Mutating a minibinder against lumazine synthase

This site on 6,7-dimethyl-8-ribityllumazine synthase, from Gammaproteobacteria, posed a mixed chemical problem: a strand and its flanking helices offered backbone groups and greasy side chains, bordered by charges of both signs. A partner had to cover the grease without stranding polar groups away from water.

Target sequence: MRSRASAWKSSSSSMRGTSTVAAGASNPKILVVTADYYEDLGKLLEKGARERFLEAGVAEERILLRRVPGCWELPLEVRRLVRLHAPDAVAALGVLIRGETDHYDHIARECCAGLMRVGLEEDIHVALGVLTCRNRAQAEDRCGVRSPERNKGREAANAILRILPADSG

Starting binder, 83 residues: DDDDDDEEAEEIRRLGEELAARAKERFGPDYEAVLPYGDDDDGRFYGMLIIWPSKEDFGDSVFLLLPLRTPERVRRTIALVER

This is the structural model for those sequences.
């Protein structure tokens, strides 16, 4: 018997037709979750993303900013916040530096895989700005210390903005 | 018994290839897309990962996950990219 299709009907049907796409495009709800193990670098990534969304016209009250202690905590907290706030997209930000972050390779792999799993299971676009750096100077460059345009938090926001509805049409 | 699942998965694959082609025109030559994952008995993930600007230094790339859960969702994403 084909009972599997019936068992898959939990909350997916609530997405149909209730979306206010036009209002969402002019005022999308954005979730930015930043791991701040390197607090100074995390602040730069978050600022880069936030500023880029503001430049695009996203209202400040529609940009939800949250922090976690480290990249290991990103997948679980992102899932929780997505279920709580139902954002239109997520930017997940963090920094890992080889030689300074204990268990660097393991954390990098599991963090990214977990975030991909959350995006697929919650049916939401996730931009990953989880930086895997060889040293601190490289991390600083990617956080825009020398050039704000190289800020990978800003680039994560750019990626989201390419796929959000642009306007009411 | 699996014909419907195979047809949907194949349609998602074809639409994913179209999305990748449209994204290439929209995002430029420095991106790469990973086509949808297959399924297994216990679970599956249908998604496309867009990587830019370059693969040579993955630490300098941004990754964007696009869920490819249904053909309808993929068609919507194609329409957004084509704008």
């Amino acid at each position: 018997m084909r009972s599997r299709a019936s068992a898959w009907k939990s909350s997916s049907s609530s997405m149909r037709g209730t979306s206010t796409v036009a209002a969402g495009a002019s005022n999308p709800k954005i979730l930015v979750v930043t791991a701040d193990y390197y607090e100074d670098l995390g602040k730069l990534l978050e600022k880069g993303a936030r500023e880029r969304f503001l430049e695009a016209g996203v209202a400040e009250e529609r940009i939800l900013l949250r922090r976690v202690p480290g990249c290991w905590e990103l997948p679980l907290e992102v899932r929780r916040l997505v279920r709580l706030h139902a954002p239109d997209a997520v930017a997940a930000l963090g920094v890992l530096i080889r030689g300074e972050t204990d268990h660097y390779d393991h954390i990098a792999r599991e963090c990214c895989a977990g975030l991909m799993r959350v995006g697929l299971e919650e049916d939401i676009h996730v931009a990953l700005g989880v930086l895997t750096c060889r040293n601190r100077a490289q991390a600083e460059d990617r956080c825009g210390v020398r050039s704000p345009e190289r800020n990978k938090g800003r680039e994560a926001a750019n990626a989201i903005l390419r796929i959000l509805p642009a306007d009411s049409g | 018994d699996d014909d419907d699942d195979d047809e949907e998965a194949e349609e998602i694959r074809r639409l994913g290839e179209e999305l990748a082609a449209r994204a290439k025109e929209r995002f430029g030559p420095d991106y790469e897309a990973v086509l949808p994952y297959g399924d297994d008995d216990d679970g599956r993930f249908y998604g496309m990962l867009i990587i830019w600007p370059s693969k040579e230094d993955f630490g300098d790339s941004v990754f964007l996950l696009l869920p490819l859960r249904t053909p309808e969702r993929v068609r919507r994403t194609i329409a957004l990219v084509e704008r």

Every structure and outcome here was computed, and none was measured in an assay. Each mutant was made from the best binder so far, called the parent. Mutated residues belong to the binder, and their contact partners to the target.

1. The first mutant combined Asp60 to Leu with Arg73 to His. Asp60, in a loop, had rested against target Arg142 and Lys152, while helical Arg73 formed a salt bridge with Asp123. Predicted affinity sank far below the parent's, and no reliable pose emerged. Both mutations removed a charge facing its opposite, so either could have been responsible.

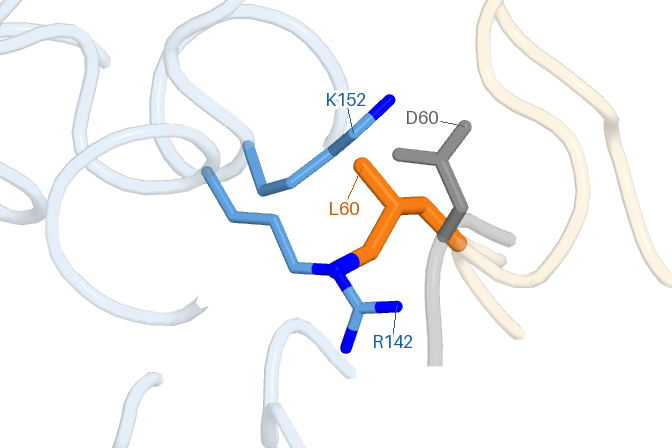
Asp60 to Leu beside target Arg142 and Lys152, with the old side chain gray, the new one orange and target residues blue. Only one of the repeated predictions is pictured each time, with dashes for its possible hydrogen bonds; the discussion ignores those that don't recur across predictions.

2. Leu64 to Val was paired with Arg73 to Lys. Leu64, on the third strand, had nestled among target Ala127, Ala159 and Ile163, and Arg73 had paired with Asp123. Against the parent, modelled binding was far inferior, with no trustworthy placement. Lysine kept the charge, which cast suspicion on the shorter valine, though this pair could not settle it.

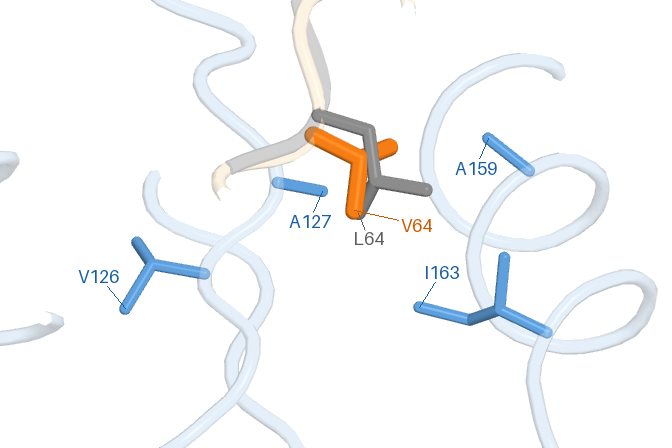
Leu64 to Val near target Ala127, Ala159 and Ile163.

3. Pro67, on the same strand, had lain against target Asp123, Ile124 and His125. Upon mutation of Pro67 to Glu, the complex was predicted to form far less readily. Its geometry was uncertain, but trading a compact, rigid ring for an acid beside Asp123 plausibly spoiled the fit and added repulsion.

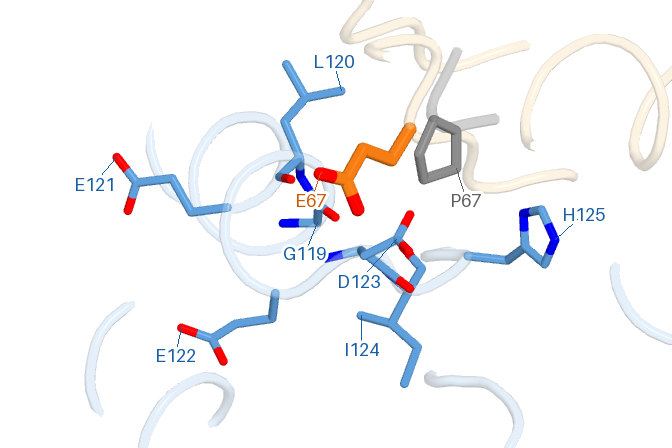
Pro67 to Glu, overlaid on the parent's pose, near target Asp123, Ile124 and His125.

4. Val62 to Lys and Arg69 to His altered two loops. Val62 had touched target Glu155; Arg69 had contacted Asp123 and hydrogen-bonded to the Leu120 backbone. The pair rendered the binder far less potent in the prediction, without a dependable pose. Lysine may have clashed electrostatically with target Lys152, or histidine may have lacked arginine's reach.

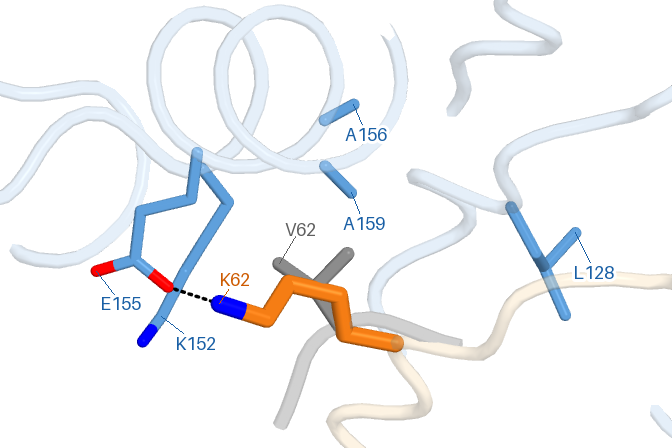
Val62 to Lys near target Lys152, Glu155 and Ala156.

5. Lys24 to Ala and Glu25 to Ala changed first-helix residues with no steady hold on the target. Predicted affinity rose above the parent's, and both mutations were carried forward. Neither alanine made lasting contact, but the pose shifted: binder Phe27 gained target Ala159 and Ile163, and the backbone of binder Arg26 hydrogen-bonded to Arg162. Alanine favors helices, so the pair may have helped seat this one.

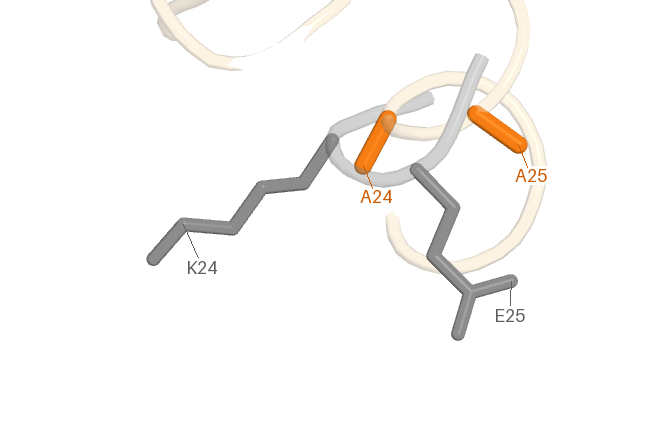
Lys24 to Ala and Glu25 to Ala, with no target residue close enough to draw.

6. Gly59 to Asp came with Leu65 to Glu. The loop glycine's backbone had bonded to target Arg142, while Leu65 covered Met116, Gly119 and Leu120 and paired backbones with Val126. Computed binding proved far inferior to the parent's. Asp59 only grazed Thr132 and Arg142, and the first helix lost its recent gains. Glu65 kept the pairing and added hydrogen bonds, but these probably could not repay putting a charge on a greasy patch. The blame could not be apportioned.

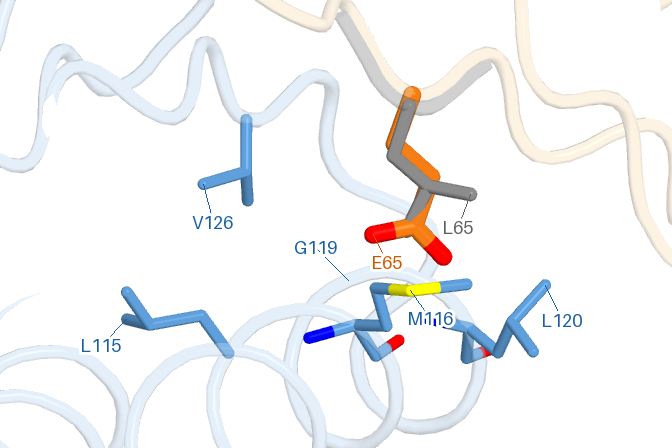
Leu65 to Glu among target Met116, Gly119, Leu120 and Val126.

7. Trp52 to Val was combined with Gly59 to Arg. Trp52, on the second strand, had covered target Asn158, Ala159 and Arg162, and Gly59 had bonded to Arg142. The modelled complex formed less readily. Val52 made no steady contact, while Arg59 kept the backbone bond but approached target Arg134. Lost packing and like-charge repulsion were both plausible costs.

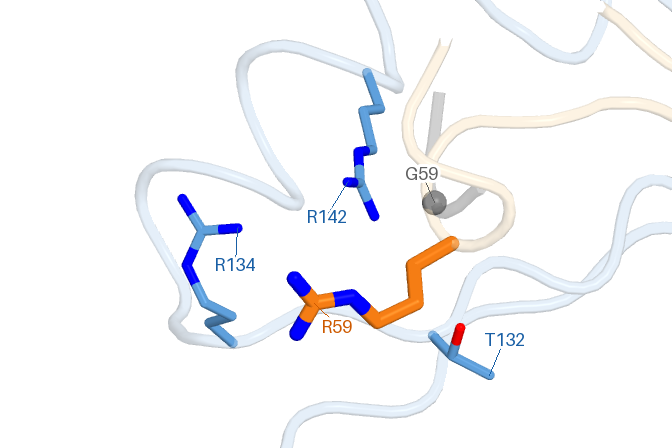
Gly59 to Arg near target Thr132, Arg134 and Arg142.

8. Leu64 to Trp and Arg73 to Ile replaced the leucine lying against target Ala127, Ala159 and Ile163 and the arginine bridging to Asp123. They left the binder far less potent by prediction, with no credible pose. The indole may have overfilled the hollow, and isoleucine could not make a salt bridge.

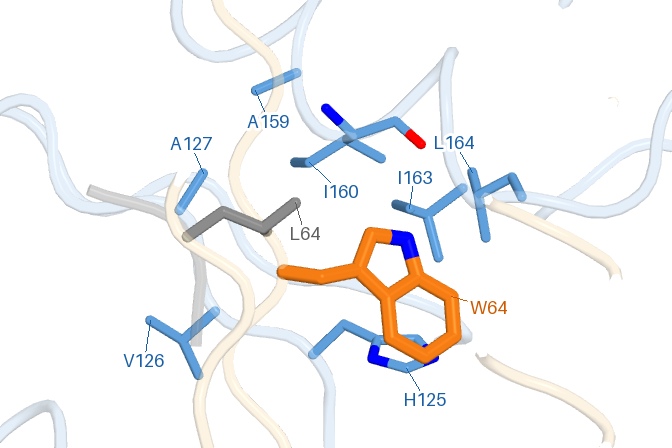
Leu64 to Trp, overlaid on the parent's pose, near target Ala127, Ala159 and Ile163.

9. Gly59 to Gln and Asp60 to Gln changed adjacent loop positions. Both had made backbone hydrogen bonds, to target Arg142 and Lys152 respectively, and Asp60 by now had a salt bridge to Arg142. Expected affinity fell far below the parent's, and the placement was unreliable. The loop may have needed glycine's flexibility, aspartate's charge or both.

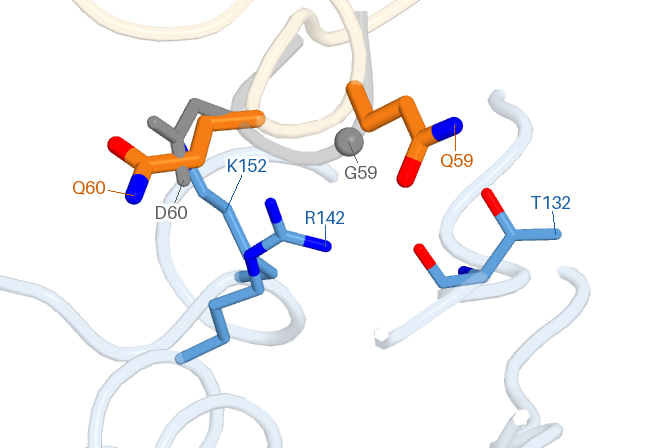
Gly59 to Gln and Asp60 to Gln near target Thr132, Arg142 and Lys152.

10. Phe63 to Ile altered a third-strand residue that paired backbones with target Leu128. Its predicted binding was inferior to the parent's. Ile63 kept that pairing and even leaned on Leu128, but the pose moved and binder Phe27 lost Ala159 and Ile163. The local contacts did not explain the decline; perhaps the ring had supported the binder's own packing.

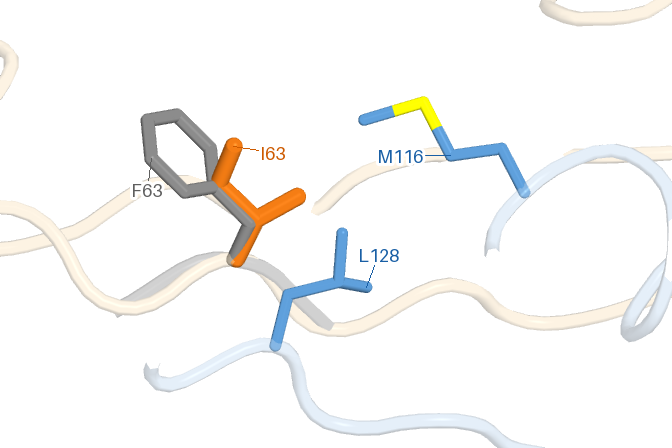
Phe63 to Ile near target Met116 and Leu128.

11. Asp60, the salt-bridge partner of target Arg142, was next changed alone. With Asp60 to Val, the complex was computed to form far less readily, and no convincing pose remained. This showed that the position mattered in itself, probably because its carboxylate suited the basic surroundings, though branching may also have strained the loop.

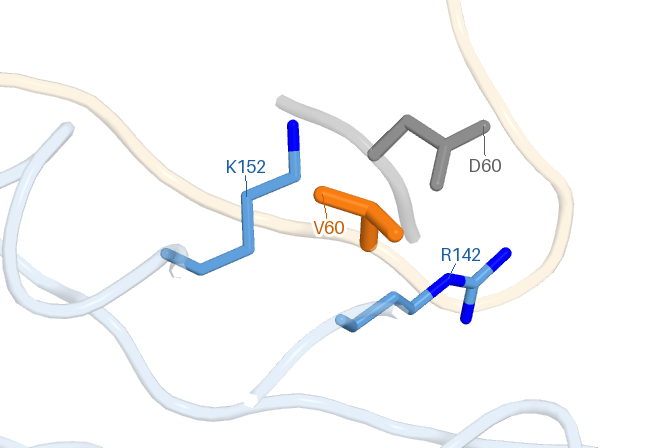
Asp60 to Val beside target Arg142 and Lys152.

12. Phe27, in the first helix, had spread across target Ala159, Arg162 and Ile163. Phe27 to Ile made the modelled binder less potent. Isoleucine merely brushed Arg162, and binder Arg26 lost its bond to that residue. Hydrophobicity alone seemed insufficient without the ring's reach and breadth.

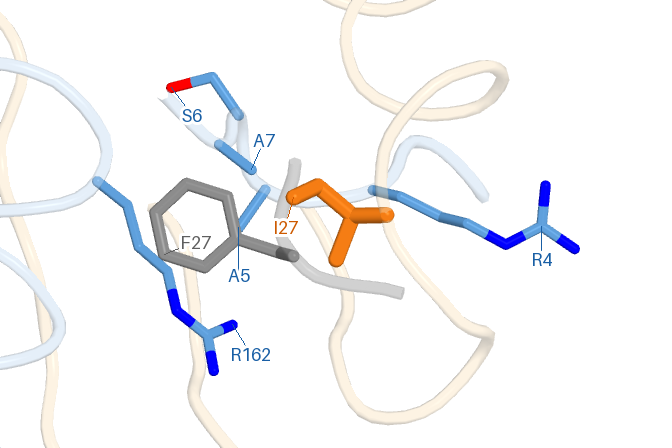
Phe27 to Ile, with the parent overlaid on the new pose, near target Arg4, Ala5 and Arg162.

13. Leu64 to Val returned alone, at the contact with target Ala127, Ala159 and Ile163. Predicted affinity dropped far below the parent's, again without a reliable pose. Valine therefore needed no accompanying mutation to do harm. Together with the tryptophan mutant, this suggested a hollow closely matched to leucine.

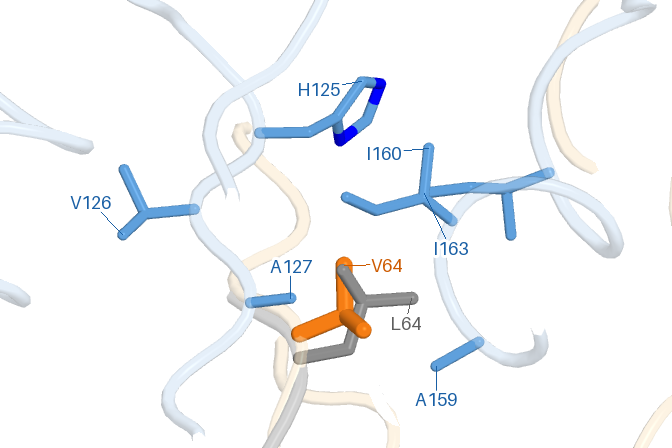
Leu64 to Val near target Ala127, Ala159, Ile160 and Ile163.

14. Asp57 to Val accompanied Leu80 to Gln. Asp57, in a loop, had formed salt bridges with target Arg134 and Arg142; Leu80, in the second helix, had touched Leu164 and Pro165. Computed binding was superior to the parent's, and this mutant became the parent. Val57 made no steady contact, and Gln80 kept only Leu164. In the shifted pose, however, binder Gly59 paired backbones with target Thr132 and binder Met48 reached Leu120. That reseating may have outweighed the lost bridges, though neither mutation could be credited alone.

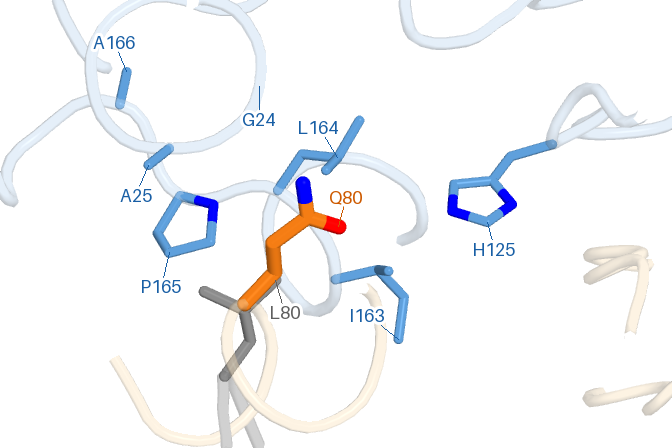
Leu80 to Gln near target Ile163, Leu164 and Pro165.

15. Pro36, on the first strand, had no lasting target contact. Upon Pro36 to Gln, the predicted complex formed more readily, and the mutation was kept. Gln36 only skimmed target Met116, hardly enough to explain the gain. Restoring a backbone amide hydrogen may have steadied the binder's sheet.

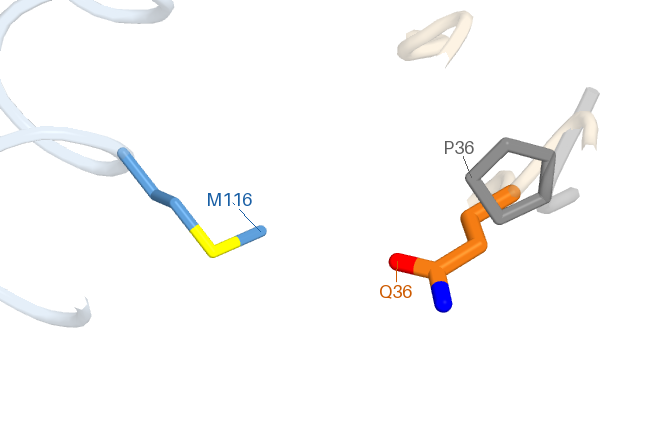
Pro36 to Gln near target Met116.

16. Asp60 to Trp again replaced the acid paired with target Arg142. It rendered the binder less potent in the model. Tryptophan lay across Gly129, Val130, Leu131 and Arg142, but binder Gly59 lost its pairing with Thr132, and binder Phe58 left Cys112 and Leu128. The added surface apparently did not repay the lost charge and disturbed loop.

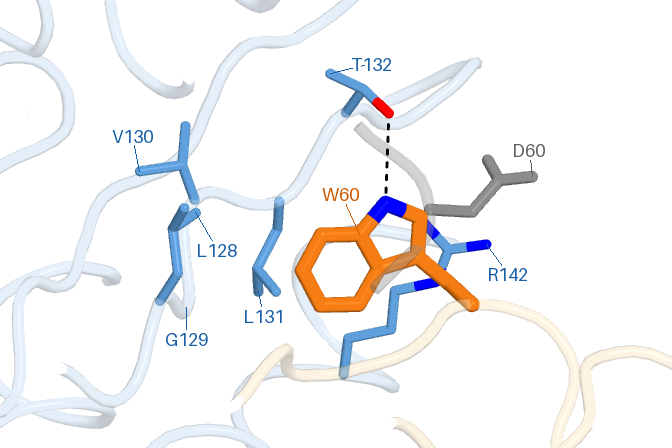
Asp60 to Trp near target Gly129, Val130, Leu131 and Arg142.

17. Arg83 to Lys changed the last residue, which had formed a salt bridge with target Asp167. Predicted affinity stayed about level, and the parent was retained. The pose shifted and lysine found no steady partner, suggesting that this terminal bridge contributed little.

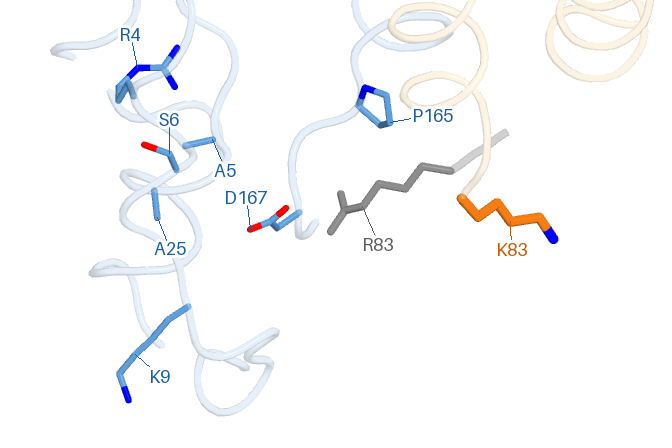
Arg83 to Lys near target Pro165 and Asp167.

18. Asp60 to Asn and Arg73 to Gln neutralized the partners of target Arg142 and Asp123. Modelled binding was inferior to the parent's. Both amides still hydrogen-bonded to those residues, but binder Arg69 lost its contacts with Leu120 and Asp123. Neutral bonds seemed a poor exchange for at least one of the salt bridges.

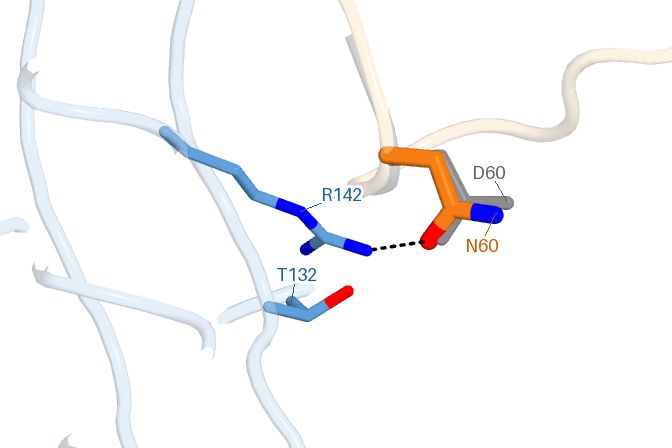
Asp60 to Asn near target Thr132 and Arg142.

The best design was mutant 15, carrying Lys24 to Ala, Glu25 to Ala, Pro36 to Gln, Asp57 to Val and Leu80 to Gln. It was predicted to bind far better than the start, with a confidently modelled interface.

Final binder: DDDDDDEEAEEIRRLGEELAARAAARFGPDYEAVLQYGDDDDGRFYGMLIIWPSKEVFGDSVFLLLPLRTPERVRRTIAQVER

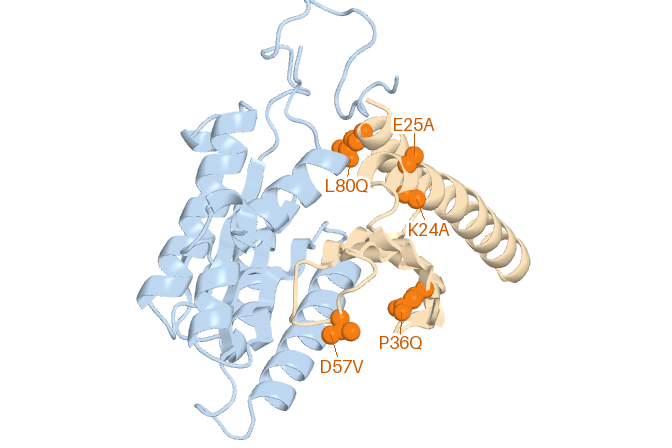
The final complex, with the target pale blue, the binder pale orange and side chains differing from the start as orange spheres.

The predictions favored a binder strand pairing through Phe63 and Leu65 with target Leu128 and Val126. Its hydrophobic contacts called for leucine at binder position 64, against Ala127, Ala159 and Ile163, and an aromatic ring at 27 on the same target helix. Phenylalanine was preferred to isoleucine at 63, and proline to glutamate at 67, beside target Asp123. Binder Asp60 supplied the favored charge opposite target Arg142. Glycine at 59, leucine at 65, valine at 62, tryptophan at 52 and arginines at 69 and 73 also looked worth keeping, though they were tested only in pairs.

The changes to avoid were resizing Leu64, neutralizing Asp60, and putting acids against the greasy patch or target Asp123. Peripheral salt bridges from binder positions 57 and 83 appeared dispensable, and the predicted gains came from leaving the central residues intact while changing those around them.